# An antibody Fv against a DUF5678 domain-containing protein

Target, from a Gemmatimonadota bacterium: MDKDYVKEVIEGLGGAKVLMDEMDEYHEIVARMRKERPSLVERHPDKWVAMGQKGVLAIGDSMDEVLREVESQGLHGTDVVMDFLDTDPPLLIL

Starting Fv, numbered sequentially along each chain: VH: QVQLKQSGPGLVQPGGSLSITCTVSGFSLTDYGVHWVRQSPGKGLEWLGVIRPSGKTYYNTPFTSRLSINKDNSKSQVFFKMNSLQSNDTAIYYCARNEIRTLPGMGYWGQGTLVTVSA VL: DIQMTQSPVILSVSPGERVSFSCRASQSVDIFFHWYQQRTNGSPRLLIKYAVLDESGIPSRFSGSGSGTDFTLSINSVESEDIADYYCQQTFLRPYTFGAGTKLELK

Co-folded model of the target and the binder:
Amino acid sequence: MDKDYVKEVIEGLGGAKVLMDEMDEYHEIVARMRKERPSLVERHPDKWVAMGQKGVLAIGDSMDEVLREVESQGLHGTDVVMDFLDTDPPLLIL
Amino acid sequence: QVQLKQSGPGLVQPGGSLSITCTVSGFSLTDYGVHWVRQSPGKGLEWLGVIRPSGKTYYNTPFTSRLSINKDNSKSQVFFKMNSLQSNDTAIYYCARNEIRTLPGMGYWGQGTLVTVSA
Amino acid sequence: DIQMTQSPVILSVSPGERVSFSCRASQSVDIFFHWYQQRTNGSPRLLIKYAVLDESGIPSRFSGSGSGTDFTLSINSVESEDIADYYCQQTFLRPYTFGAGTKLELK
């Protein structure tokens, strides 16, 4: 892991006034996506998915379609974790 | 200079209650959360809970029925109270502050409070 | 809860030796991972924050590496004041769990 990259991430989060509660909630959604992803890839290969606090909110053929469905439910793209359900995902960089 | 100073050691009878005051200086409780962690031979270091700048609290699940964390921002004090102590609650109890205002990671620790639960 | 598994339980070394401490998380914690030092009768002391970043005032002989699930703390040349217990902690998900610790002791 690159120290300079990590410093920039941490400095950005501290400077953006991100609340600990919001970061905790985001991490819970990320963890849920990771847990459910293998099953989602099997059932919905090559689809976009939006995950929220209560589970999958939308699945579709494009990110725009999924975002519109999320917005129709009264949420914003910043309230969800978005992922493309390919069978060979890139390495997570964070 | 950031400091967290804890009230002194306690002897508690089984079934009794524990109260620890963490008095802070060098920062505002409206800017940083304060965590509570205990250390025992049986469980090692164990995160118990946190009080956020907003006053919102989160407790580790086994303690939700018997742990209460409160604060007084104007007095720079955080109050830890735990009820129904048993012998396996014997431990050193610490208060600790987030290292970074918005992110957890405990950069500053109190000196610890030894709590002994005995018959 | 995320389990943090430290190994080995005890490291016995002579001054000047290089040592490494291992910690494994039961699921990815990204960079929300920290190392602490605790000397006899002392409070825990933050050494390495966010897997790789040195805390202010920490000697340069300490370094952290890893991300996700596998993390390493290294001391490139052990000094006698480094004799202590070392703990890892994740802060990705509540409860913010610690490893059981590795004791560094002198041969």

None of these binders has been made or assayed; structures and binding effects alike are predictions.

## The light-chain face

The first mutant combines VL S28P and VL F32W in CDR-L1. The serine's backbone hydrogen-bonds to target R34, and the phenylalanine rests on target H27 (residues without VH or VL are the target's throughout). The mutant is a better predicted binder and becomes the current lead. Proline lies against R34, while tryptophan spans I10, L13, M23 and H27 and hydrogen-bonds to the histidine. The larger ring plausibly covers more hydrophobic surface, though either mutation could contribute.

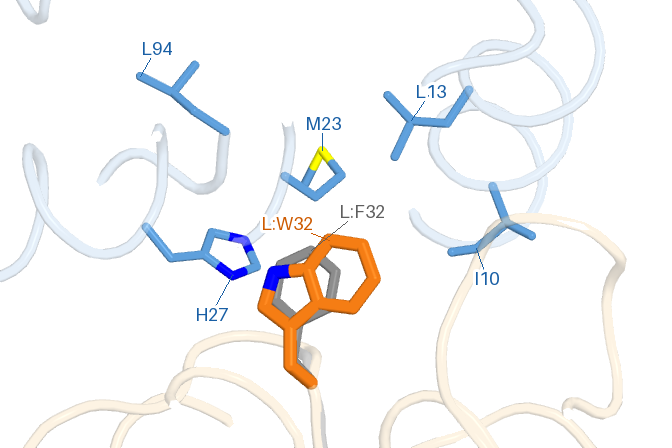
VL F32W with target I10, L13, M23 and H27; old side chains are gray, new ones orange and target residues blue. Each close-up shows one of several predicted models, with close polar atoms joined by dashes; only those that persist from model to model count as bonds in the text.

Next come VL P28E, VL T91N and VL L93I. The proline contacts R34, the threonine grazes H27, and the leucine lies on H27 and E28. This mutant ranks lower. Glutamate forms a salt bridge with R34 and isoleucine adds A31, but asparagine finds no stable partner, VL W32 loses I10, and VL D54 loses its salt bridge to K3. An exposed ion pair may be too little compensation.

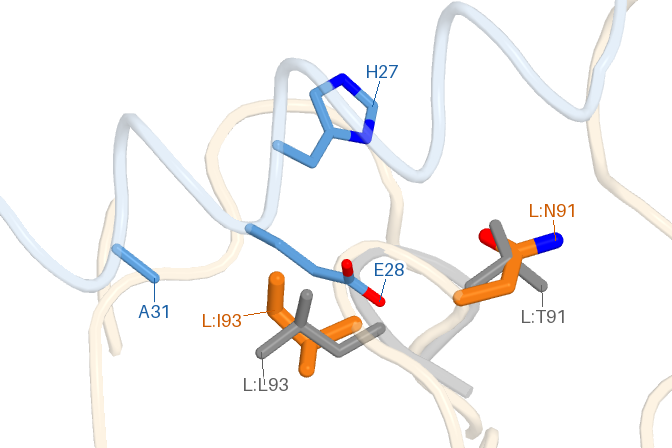
VL L93I and VL T91N near target H27, E28 and A31.

VH P104S, VL W32F and VL V52A alter a proline on M20, the tryptophan on its broad patch, and a valine against M1, K3 and V6. The result is a poorer predicted binder. Serine lets go of M20, phenylalanine keeps only M23 and H27, and alanine just brushes M1 and K3. Each gives up nonpolar contact, the likely cost.

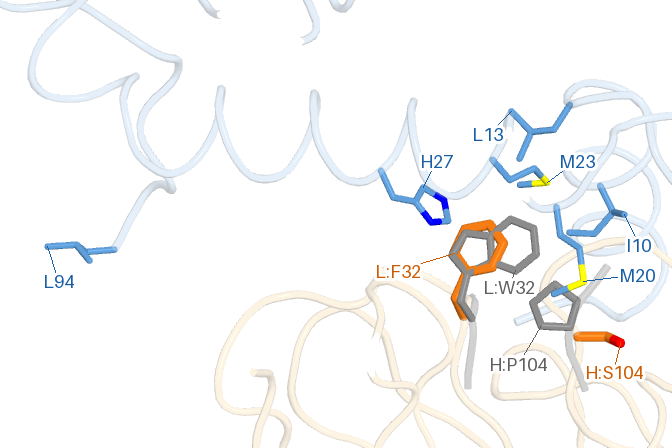
VL W32F and VH P104S with target I10, L13, M20, M23 and H27.

VL D30E, VL V52G and VL Y96N involve the aspartate paired with R34, the same valine, and a tyrosine hydrogen-bonded to D24. The mutant ranks far lower. It cannot be placed reliably on the target; perhaps disturbing three separate anchors is too much.

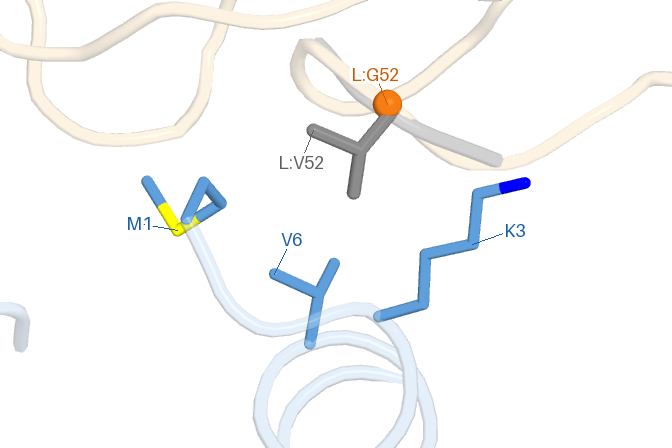
VL V52G near target M1, K3 and V6, overlaid on the current lead's pose.

## CDR-H3 and its neighbours

VH R101E and VH T102G replace an arginine close to the like-charged K17 and a threonine that touches V18 and hydrogen-bonds to its backbone. This is a much poorer predicted binder. Its placement is uncertain, so the contacts cannot tell us why relieving the apparent repulsion brings no benefit here.

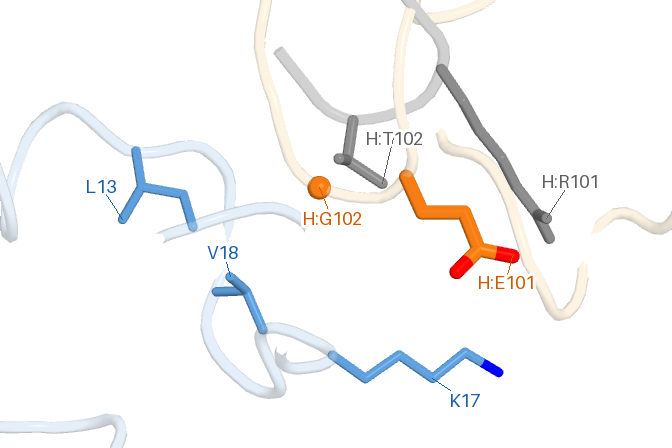
VH R101E and VH T102G near target L13, K17 and V18.

At the ends of CDR-H3, VH N98I changes a residue that skims M20, and VH G107A one with no persistent target contact. The pair ranks higher and is carried forward. Neither new side chain holds the target steadily, and small gains and losses appear elsewhere. The contacts leave the improvement unexplained, though the loop may be better supported.

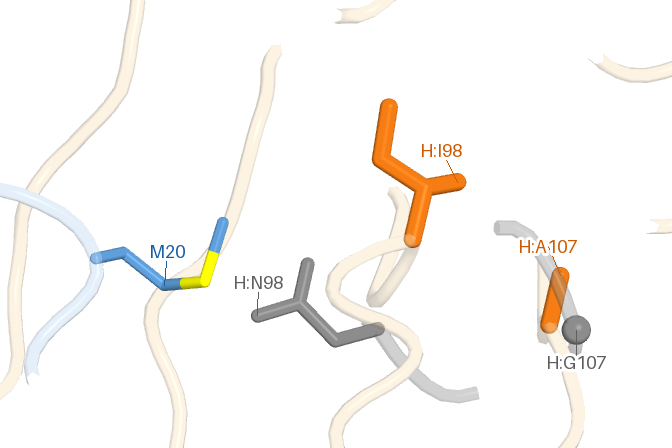
VH N98I and VH G107A with target M20.

The next mutant carries VH Y58N, VH I100L and VH T102G. The CDR-H2 tyrosine leans on D21, the isoleucine has no regular partner, and the threonine now only grazes A16. It ranks far below the current lead. Glycine makes a backbone-to-backbone hydrogen bond with V18, but asparagine and leucine engage nothing steadily, and VH R52 loses its salt bridge to D24. The tyrosine may help organize this acidic site.

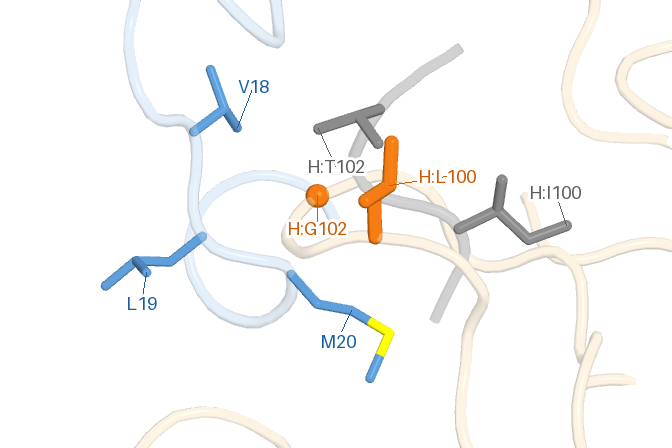
VH T102G and VH I100L near target V18, L19 and M20, with the previous binder overlaid on the new pose.

VH Y58K and VH L103M replace that tyrosine on D21 and a leucine touching K7, I10 and E11. The outcome is a much poorer predicted binder. Despite its complementary charge, lysine does not settle on D21, and methionine retains only I10. Both flexible side chains probably fit less snugly than the originals.

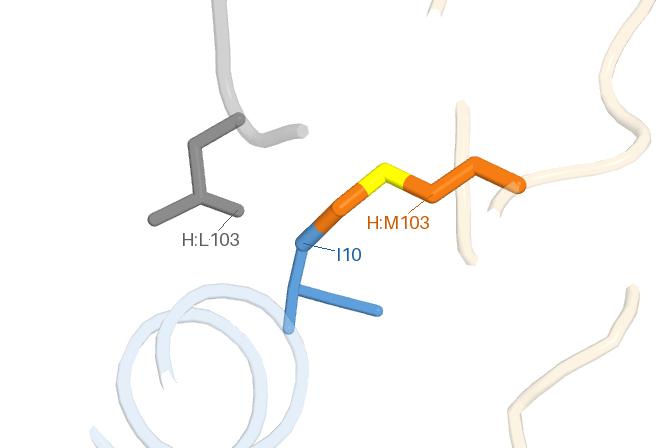
VH L103M beside target I10, with the previous binder overlaid on the new pose.

## Contacts with the target's helices

VH Y58Q comes with VL Y50I, exchanging one tyrosine on D21 and another covering V6 and I10. This mutant ranks much lower. No dependable binding mode emerges. Flat rings may suit both sites, although their roles cannot be separated.

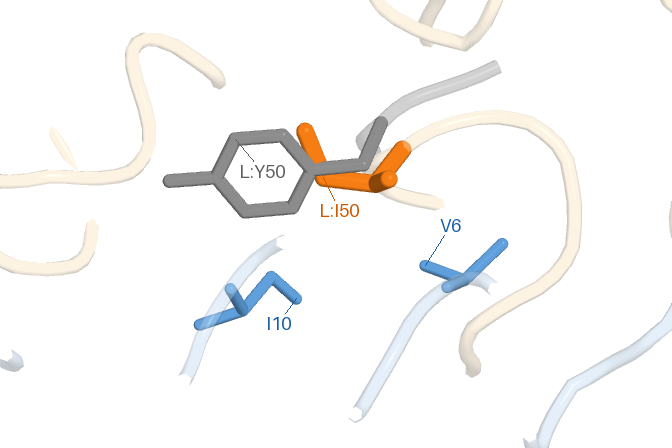
VL Y50I near target V6 and I10.

VL D30Y and VL F92T change the salt-bridge partner of R34 and a phenylalanine that covers H27 and V30 while its backbone hydrogen-bonds to H27. Together they give a far poorer predicted binder. The model cannot dock it convincingly, plausibly because one helix loses both a countercharge and an aromatic cover.

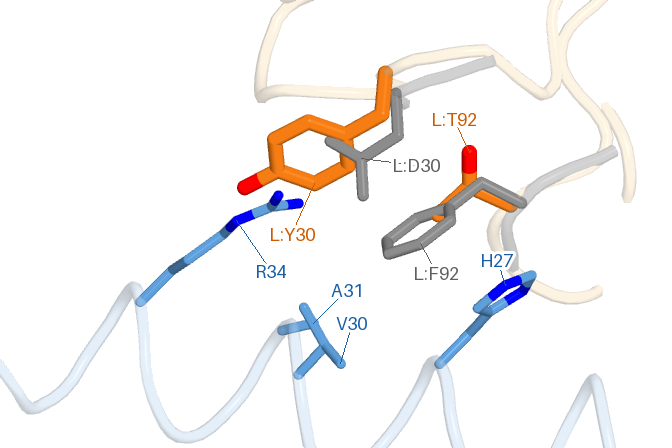
VL D30Y and VL F92T near target H27, V30, A31 and R34, overlaid on the current lead's pose.

## The CDR-H3 tip and the light-chain loops

VH I100L, VH R101E and VH T102G now appear together. The isoleucine has no lasting target contact, the arginine brushes I10, and the threonine brushes A16. This combination is a better predicted binder and becomes the current lead. Leucine stays off the target, but glutamate lies against M20 and hydrogen-bonds to its backbone, glycine bonds to the V18 backbone, and VH Y58 gains a hydrogen bond to D21.

Glycine probably allows a close approach, letting the carboxylate accept a bond from a main-chain amide. The same glutamate and glycine ranked far lower without VH I98, VH L100 and VH A107, so their value appears to depend on the surrounding loop.

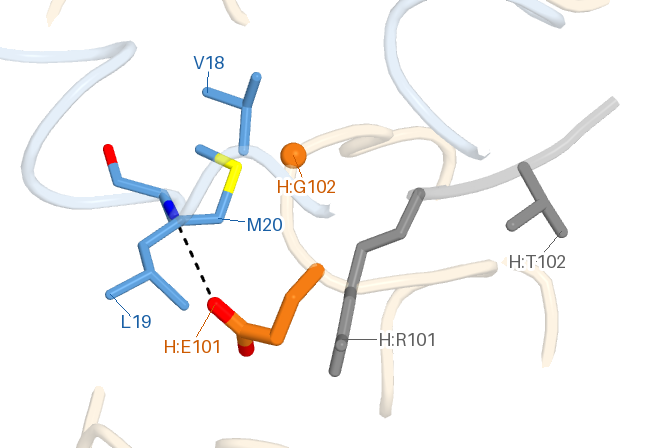
VH R101E and VH T102G with target V18, L19 and M20, with the previous binder overlaid on the new pose.

VL P28V and VL A51Y replace residues that now lightly touch R34 and M1, respectively. The mutant ranks far lower. Valine contacts R34 and adds a backbone hydrogen bond, and tyrosine reaches D2 and V6, yet VL I31, VL V52 and VL S67 all lose M1. The bulky ring may displace the target's N-terminus.

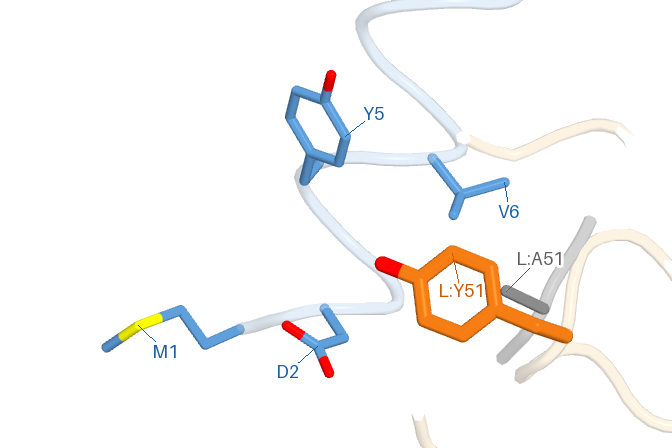
VL A51Y among target M1, D2, Y5 and V6.

VH E101R and VL W32F revert the glutamate on M20 and the tryptophan on L13, M23 and H27. The double reversion is a much poorer predicted binder. Arginine only skims L13, G14, K17 and V18; phenylalanine touches the same three residues as tryptophan but has no donor for H27. Losing both hydrogen bonds, along with that from VH Y58 to D21, probably matters.

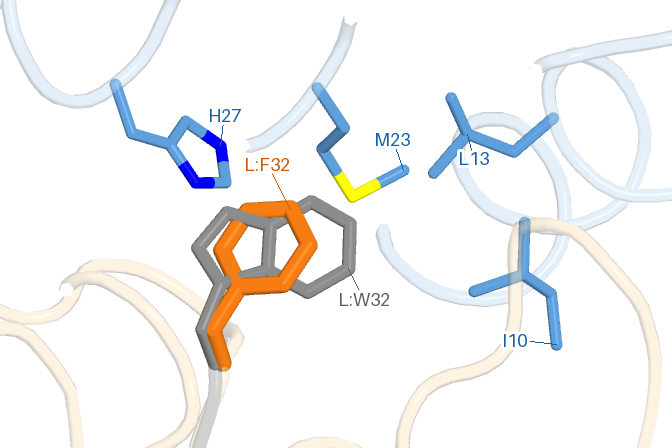
VL W32F with target I10, L13, M23 and H27.

VL W32R changes that tryptophan differently, alongside VL L93I at the leucine on H27, E28 and A31. This mutant ranks well below the current lead. It has no trustworthy pose. I suspect the charge against L13 and M23, though the isoleucine is never tested alone.

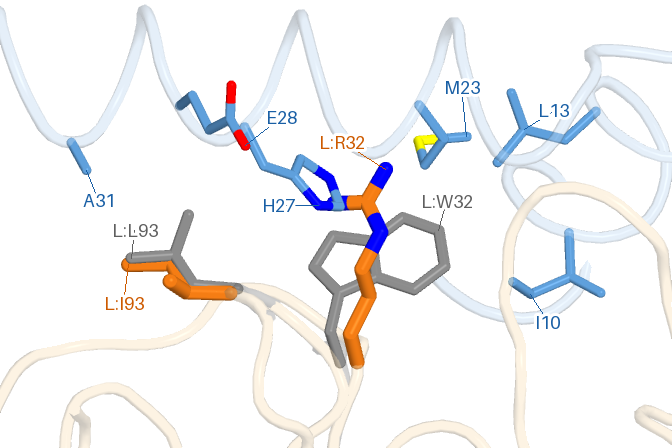
VL W32R and VL L93I near target L13, M23, H27, E28 and A31, overlaid on the current lead's pose.

VH R52I, VH G102E and VH L103I affect an arginine that lies on M20 and pairs with D21 and D24, the glycine bonded to V18, and the leucine on I10 and L13. The mutant is a far poorer predicted binder. The pose shifts: VH I52 merely grazes D21, VH E102 skims G15 and A16, and VH I103 disengages. VH E101 and VH P104 also lose M20, suggesting that these contacts depend on one another.

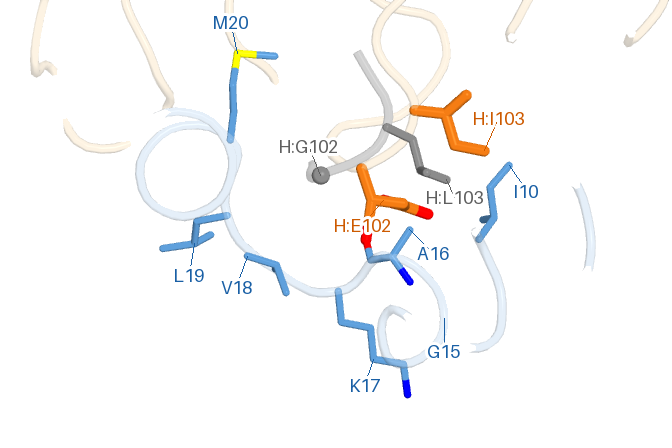
VH G102E and VH L103I near target I10 and G15 through M20.

VH E101W and VL I31L replace the glutamate bonded to M20's backbone and an isoleucine against M1 and V6. The mutant ranks much lower. Tryptophan lies on K17 instead, leucine keeps only M1, and VH Y58 loses D21. Bulk seems a poor substitute for a well-placed hydrogen-bond acceptor.

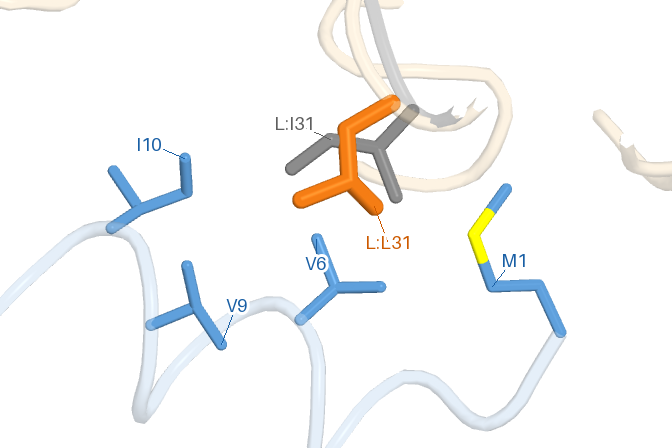
VL I31L near target M1, V6, V9 and I10.

## The whole interface

The best design overall carries VH N98I, I100L, R101E, T102G and G107A with VL S28P and F32W. It is a far better predicted binder than the start, with a confidently modelled interface.

Its sequence: VH: QVQLKQSGPGLVQPGGSLSITCTVSGFSLTDYGVHWVRQSPGKGLEWLGVIRPSGKTYYNTPFTSRLSINKDNSKSQVFFKMNSLQSNDTAIYYCARIELEGLPGMAYWGQGTLVTVSA VL: DIQMTQSPVILSVSPGERVSFSCRASQPVDIWFHWYQQRTNGSPRLLIKYAVLDESGIPSRFSGSGSGTDFTLSINSVESEDIADYYCQQTFLRPYTFGAGTKLELK

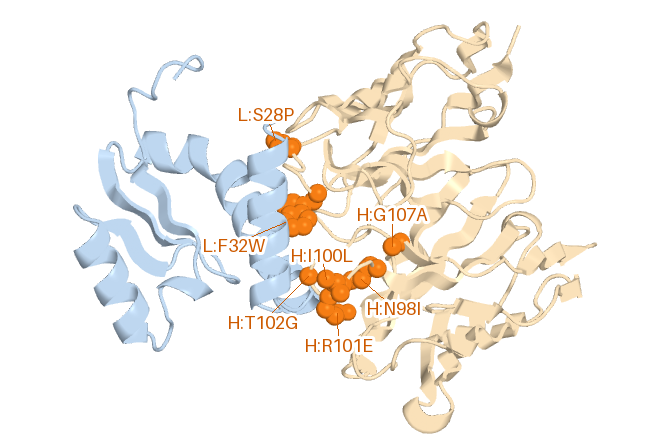
The whole final complex, with the target pale blue, the binder pale orange and side chains changed from the start as orange spheres.

The predictions favor hydrophobic cover over the target's helices: tryptophan at VL 32 for L13, M23 and H27, VL F92 and VL L93 around H27, and VL Y50 and VH L103 on I10. VL I31, VL V52 and VL L53 cover the N-terminal end.

At V18 and M20 they favor backbone recognition by VH G102 and VH E101, provided the loop also carries VH I98, VH L100 and VH A107, with VH P104 against M20. Charged target residues keep complementary partners: VH R52 for D21 and D24, VL R94 for D24 and E28, and VL D30 for R34. VH Y58 and VL Y96 add hydrogen bonds to D21 and D24.

The models discourage replacing the interface aromatics, shrinking hydrophobic contacts, putting charge at VL 32, or adding bulk at VL 51. Because every mutant combines mutations, these preferences are firmer for groups of residues than for any single position.